# Tuning a helical minibinder against a bacterial OB-fold protein

The target is an OB-fold domain-containing protein from Alphaproteobacteria, possibly just one domain of it.

Target sequence: MLRQTLTPAAIALLLTTGAMAQFTGPSDVAQAQSRQYPPTTVQDIKADPKDEMKATLEGRILRKVADEEYLFSDDTGEIRVEIDDDDFPRQPVSETTRVRLEGEVDTHRYKEVDFDVDRMTILP

The site spans strands and loops rich in acidic residues, including Glu52, Asp67, Glu82, Glu104 and Asp106. It also takes in Arg80 and a loop running from His108 to Lys111. The binder has 68 residues and meets the site with two helices.

Starting binder: NDDEFDEEFDDLMVATYMALEREKDRLRAELPPGDPELRAAERRFRAFSRVYAAHRRRKKRWRERRRQ

Predicted complex (target, then binder):
Amino acid sequence: MLRQTLTPAAIALLLTTGAMAQFTGPSDVAQAQSRQYPPTTVQDIKADPKDEMKATLEGRILRKVADEEYLFSDDTGEIRVEIDDDDFPRQPVSETTRVRLEGEVDTHRYKEVDFDVDRMTILP
Amino acid sequence: NDDEFDEEFDDLMVATYMALEREKDRLRAELPPGDPELRAAERRFRAFSRVYAAHRRRKKRWRERRRQ
Repeated sequence: MLRQTLTPAAIALLLTTGAMAQFTGPSDVAQAQSRQYPPTTVQDIKADPKDEMKATLEGRILRKVADEEYLFSDDTGEIRVEIDDDDFPRQPVSETTRVRLEGEVDTHRYKEVDFDVDRMTILP
Repeated sequence: NDDEFDEEFDDLMVATYMALEREKDRLRAELPPGDPELRAAERRFRAFSRVYAAHRRRKKRWRERRRQ
């Protein structure tokens, strides 16, 4: 005789797994990640550019300048950002999409400072 | 030697990128869309931007190895 019923415990396990994925309170992991890429602004980067400085920017991609290069704004200024195709989301991104960029400041002898993106996240 | 970083070569890559972009922008400001000279400048910039992107990735890998 085949067993064809799921126990209530199996259903509860599925809900428990989903609840862990939905935790929105304080997170030790999120706090450590924020310390790895501290929040900043385009204005602050441009005021004191420090080569290889890790940072987080939040704003919008305004346009594509070239292969793997975009213009980004967070309302304090505009900066060129370098986003490898592999790191660009497969979901549509437009100038109205809010994004978080984690990366590092890239300074140059004869070119304006830009930002080399390690990870891009679409924000709600 | 992909593991070696050459600052003079990096400066040349940056200077070339800037020169091609400036020429494209200059022609875009003076010529109508679709003008053959403007399109040629746009193609040169796009072609070099792929080379420049590969150079940026190599520089990034070199920086990461140096930090280890």

All structures and binding outcomes here are computer predictions, not measurements. Each variant is made from, and compared with, the baseline, meaning the best design so far.

## 1. What happens with R66N and R67Q?

Near the end of the binder's second helix, Arg66 forms a salt bridge with target Glu52, and Arg67 pairs with Glu52 and Glu104. The variant is predicted to bind far worse. Asn66 finds no lasting contact and Gln67 only grazes the target, so neutral amides seem poor replacements for charge here.

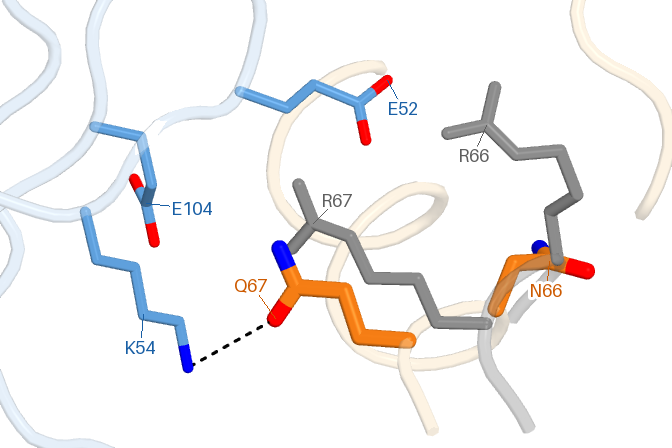
R67Q and R66N near target Glu52, Lys54 and Glu104, with old side chains gray, new ones orange and target residues blue. Only one of the repeated predictions is pictured each time, with dashes for its possible hydrogen bonds; a bond that most other predictions lack is treated as absent in the text.

## 2. How do Y17D, R50M and R63M fare?

In the binder's first helix, Tyr17 hydrogen-bonds to target Glu69 and rests against Lys111. In the second, Arg50 pairs with target Asp67, and Arg63 with Asp51, Glu52 and Asp106. These substitutions are predicted to impair binding severely, and no reliable placement emerges. Losing positive charge while adding an acid near Glu69 is a plausible cause.

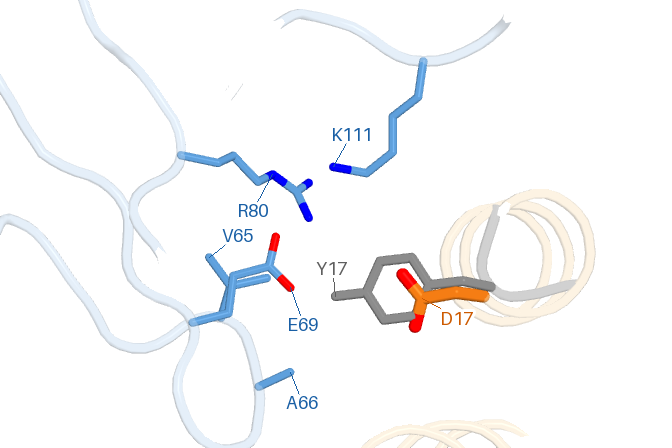
Y17D overlaid on the baseline pose, near target Glu69, Arg80 and Lys111.

## 3. What comes of R50H, R57I and R63K?

Binder Arg50 and Arg63 hold the same acids, while Arg57 pairs with target Glu68 and lies against Asp84. Predicted binding is much worse, with no dependable pose. Lysine keeps the charge at 63 but may not span several carboxylates as arginine can. The other lost charges could matter just as much.

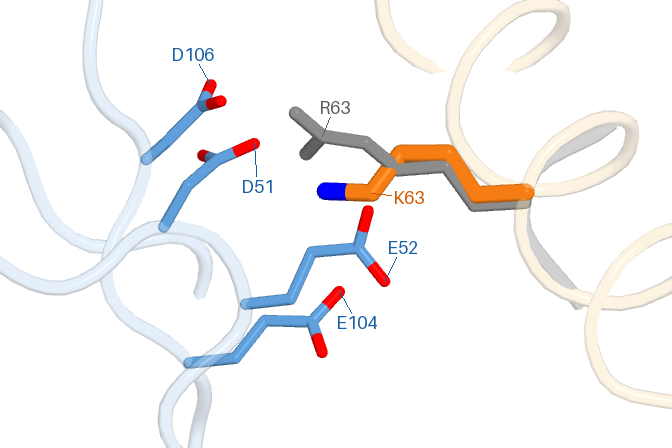
R63K overlaid on the baseline pose, near target Asp51, Glu52, Glu104 and Asp106.

## 4. What do D11Y, S49H and R56Y do?

Binder Asp11 pairs with target Arg109, Ser49 brushes Ala66 and Asp67, and Arg56 pairs with Glu82. The variant is predicted to bind far worse, and its position is uncertain. The new rings may crowd the interface, though no contacts are available to confirm this.

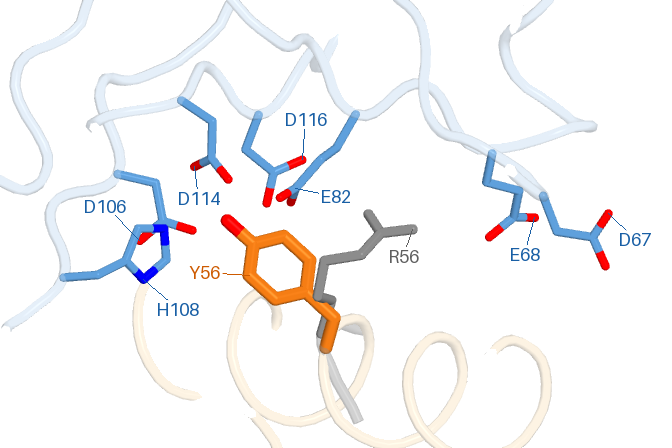
R56Y overlaid on the baseline pose, with target residues including Glu82, Asp106 and Asp116.

## 5. What is the effect of Y17H with R56N?

Binder Tyr17 touches target Glu69 and Lys111, and Arg56 makes its salt bridge with Glu82. The pair is predicted to improve binding and becomes the baseline.

His17 keeps the bond to Glu69, and Asn56 hydrogen-bonds to Glu82. Binder Tyr52 now bonds to target Lys111, and binder Lys59 pairs with Asp106, although Lys60 releases Asp116. Smaller polar side chains may let the helices settle better, but neither substitution can be credited alone.

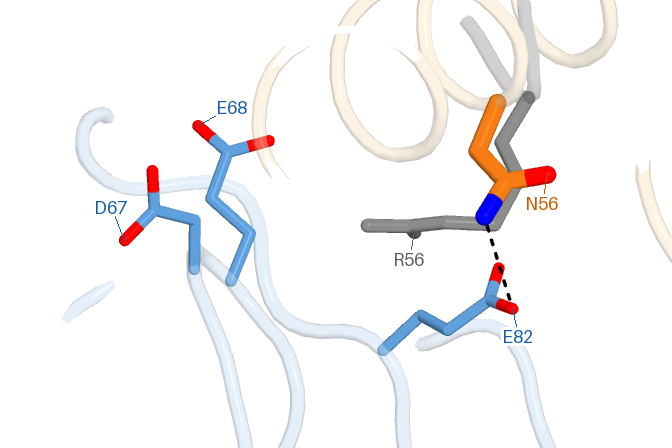
R56N near target Asp67, Glu68 and Glu82.

## 6. How about D11M, V14T and N56R?

In this baseline, binder Asp11 only skims target Arg109, Val14 rests on His108 and Lys111, and Asn56 bonds to Glu82. The combination is predicted to impair binding.

Met11 and Thr14 both contact target Tyr110. Arg56 regains its salt bridge but sits near the positive Lys111, and the links from binder His17 to Glu69 and Lys59 to Asp106 disappear. Repulsion at 56 may be part of the cost.

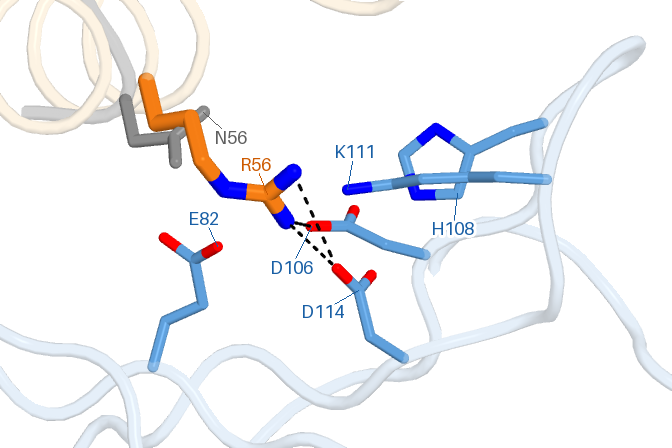
N56R among target Glu82, Asp106, His108 and Lys111.

## 7. What follows from E21R, R57Q and R66F?

Binder Glu21, Arg57 and Arg66 form salt bridges with target Arg80, Glu68 and Glu52, respectively. Binding is predicted to be far worse, without a trustworthy pose. Each substitution removes a complementary charge, and Arg21 would probably face another arginine.

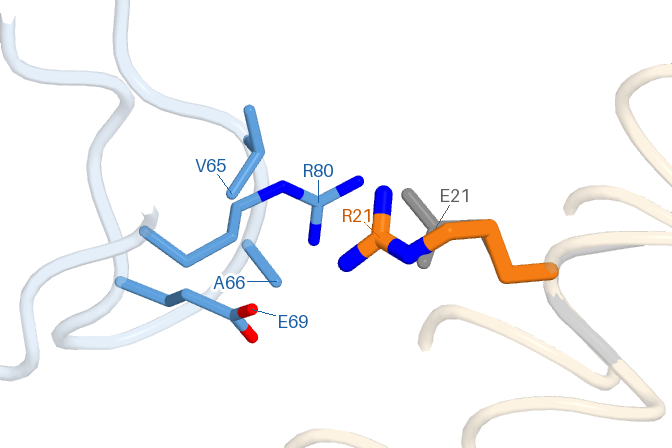
E21R overlaid on the baseline pose, near target Glu69 and Arg80.

## 8. Where do M18P and R67N lead?

Binder Met18 lies against target Tyr110 and Lys111, while Arg67 pairs with Glu52 and Glu104. This variant is predicted to bind much worse. Pro18 keeps only the Lys111 contact, and Asn67 scarcely reaches Glu52. Proline may also distort the first helix, since it lacks a backbone hydrogen-bond donor.

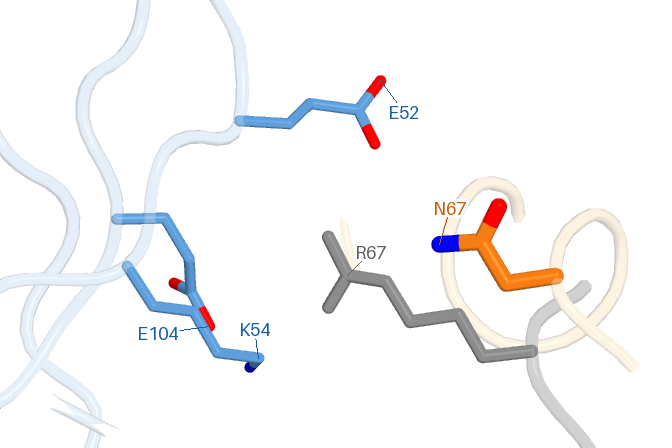
R67N near target Glu52, Lys54 and Glu104.

## 9. What happens with K60N, R63S and R66N?

Binder Lys60 pairs with target Asp87 and Asp118 and bonds to the backbone of Val117. Arg63 engages the acidic cluster around target Glu52, and Arg66 shares Glu52. The substitutions are predicted to impair binding heavily, leaving no convincing placement. Short neutral side chains probably offer neither the reach nor the charge this patch needs.

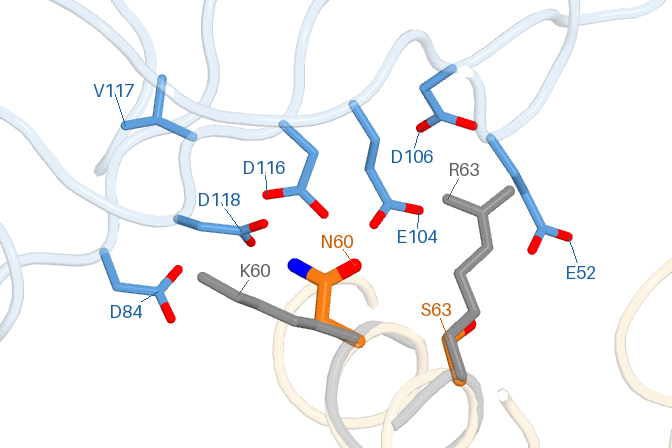
K60N and R63S overlaid on the baseline pose, with target residues including Glu52, Asp106, Val117 and Asp118.

## 10. How do D11E, N56D and R63W compare?

Binder Asp11 is at the fringe of target Arg109, Asn56 bonds to Glu82, and Arg63 sits in the acidic cluster. Predicted binding is again far worse, and the pose is unresolved. Asp56 would likely repel Glu82, and tryptophan cannot balance the charges around position 63.

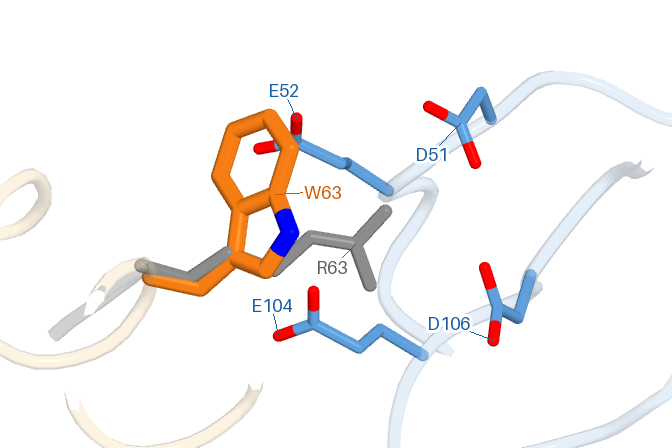
R63W overlaid on the baseline pose, near target Asp51, Glu52, Glu104 and Asp106.

## 11. What do V14K, K59N and R67E bring?

Binder Val14 contacts target His108 and Lys111, Lys59 pairs with Asp106, and Arg67 with Glu52 and Glu104. The variant is predicted to bind far worse and cannot be placed with confidence. Like charges may meet in both helices, with Lys14 near Lys111 and Glu67 among glutamates.

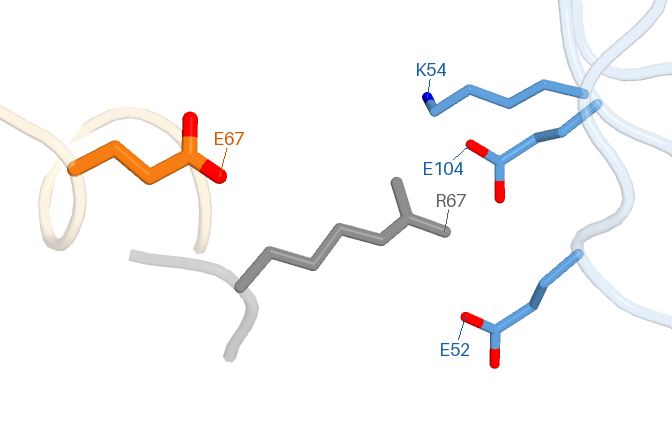
R67E overlaid on the baseline pose, near target Glu52, Lys54 and Glu104.

## 12. What comes of V14A with R50K?

Binder Val14 rests on target His108 and Lys111, and Arg50 by now only grazes Asp67. The variant is predicted to bind better, so both substitutions enter the baseline.

Lys50 forms a salt bridge with Asp67, Ala14 still touches His108, and binder Asp11 settles against Tyr110. The restored ion pair and reduced bulk may outweigh the loss of binder His17's bond to Glu69.

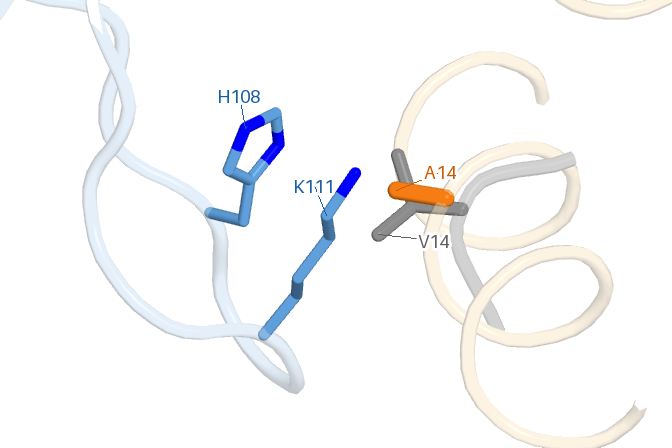
V14A beside target His108 and Lys111.

## 13. What is the effect of N56E and E64D?

Binder Asn56 bonds to target Glu82, while Glu64 lies near the similarly charged Asp118. A large loss of binding is predicted. Glu56 ends up close to target Glu82, Asp106 and Asp116, and Asp64 close to Glu104. Binder Arg63 also loses its salt bridge to Glu52. The added acid at 56 is the likelier cause, as 64 was already negative.

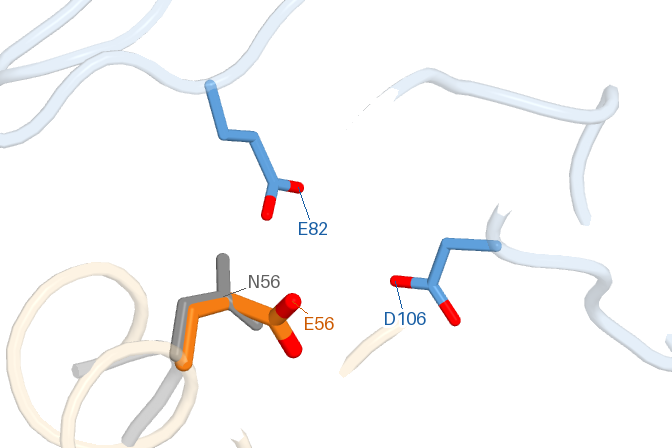
N56E near target Glu82 and Asp106.

## 14. How do E8D, A14D and A15L fare?

In the binder's first helix, Glu8 has no lasting contact, Ala14 touches target His108, and Ala15 touches Tyr110. Together the substitutions are predicted to improve binding, and all are carried forward.

Asp14 hydrogen-bonds to His108 and lies against Lys111, Leu15 rests on Tyr110, and Asp8 just reaches Arg109. Binder His17 regains its bond to Glu69. An acid plausibly suits this basic loop, and leucine offers the tyrosine ring more nonpolar surface.

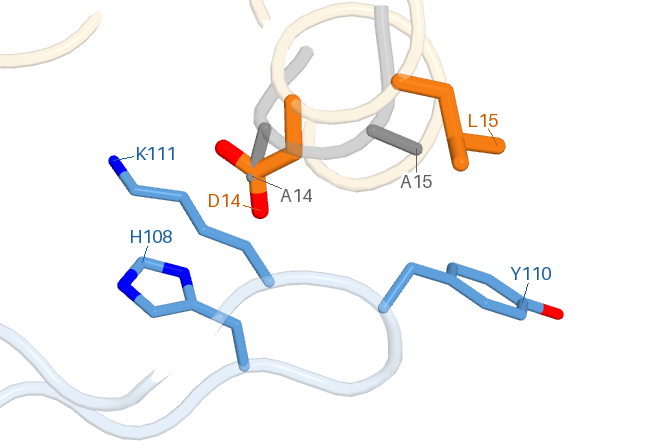
A14D and A15L against target His108, Tyr110 and Lys111.

## 15. What about D8L and R67Y?

Binder Asp8 brushes target Arg109, and Arg67 pairs with Glu52 and Glu104. The variant is predicted to bind worse. Leu8 makes no consistent contact, Tyr67 hydrogen-bonds to Glu52, and binder His17 loses Glu69. A hydroxyl seems only a partial substitute for arginine's charge.

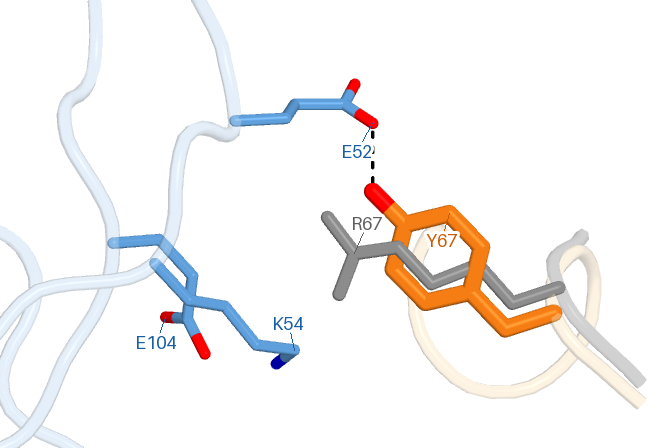
R67Y near target Glu52, Lys54 and Glu104.

## 16. Where do D11Q, E21Q and R66K lead?

Binder Asp11, Glu21 and Arg66 pair with target Arg109, Arg80 and Glu52, respectively. These substitutions are predicted to impair binding greatly. Lys66 keeps its salt bridge, but Gln11 merely rests on Arg109 and Tyr110, and Gln21 hardly reaches Arg80. That points to the neutralized acids as the probable cause.

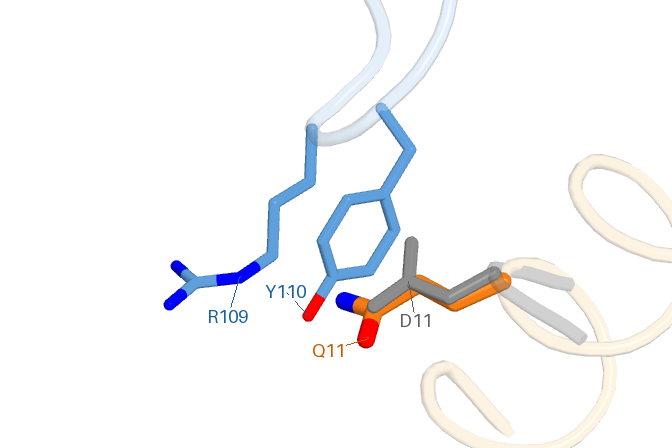
D11Q beside target Arg109 and Tyr110.

## 17. What happens with K50A and Y52H?

Binder Lys50 pairs with target Asp67, and binder Tyr52 bonds to Lys111. Predicted binding is essentially unchanged, and the baseline stays.

Ala50 and His52 only skim those partners, and binder His17 loses Glu69. However, binder Asp14 gains a salt bridge with Lys111, and Ser49 moves against Asp67. These contacts may compensate, which suggests that Lys50 and Tyr52 are replaceable here.

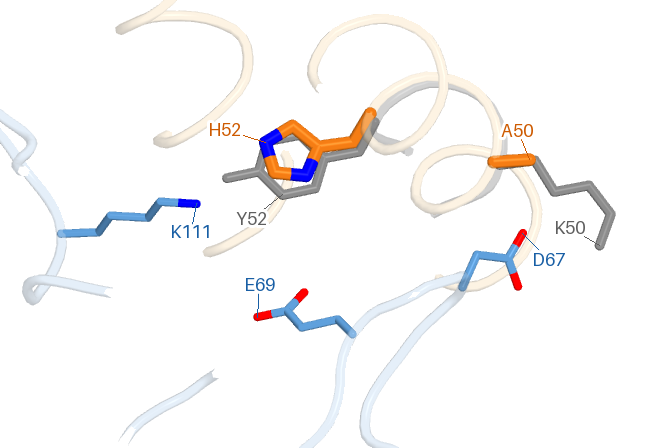
Y52H and K50A near target Asp67, Glu69 and Lys111.

## Which design is best overall?

Variant 14 is best, and it is predicted to bind far better than the start, with a confidently modelled interface. Relative to the start, it carries E8D, V14D, A15L, Y17H, R50K and R56N.

Final binder: NDDEFDEDFDDLMDLTHMALEREKDRLRAELPPGDPELRAAERRFRAFSKVYAAHNRRKKRWRERRRQ

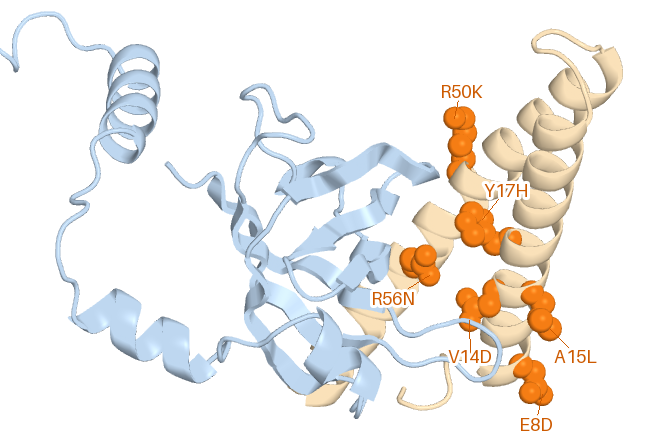
The final complex, with the target pale blue, the binder pale orange and side chains that differ from the start as orange spheres.

## What does this target want from a binder?

Substitutions always came in groups, so preferences at single positions are inferences.

On the binder's second helix, the predictions favor long, positive side chains: Arg57, Lys59, Lys60, Arg63, Arg66 and Arg67, facing the target's acids. Every variant that replaces Arg63 or Arg67 is predicted to bind worse. At 56, they favor a small, neutral hydrogen-bonding residue, asparagine, beside target Glu82. Positions 50 and 52 appear more tolerant.

On the first helix, they favor acids at 11, 14 and 21, facing target Arg109, the His108 and Lys111 pair, and Arg80. Nonpolar Leu15 and Met18 cover target Tyr110, and His17 offers a hydrogen bond to Glu69.

The predictions argue against acids at 56 or 67, positive charges at 14 or 21, neutralizing the acids at 11 and 21 together, and proline within the first helix.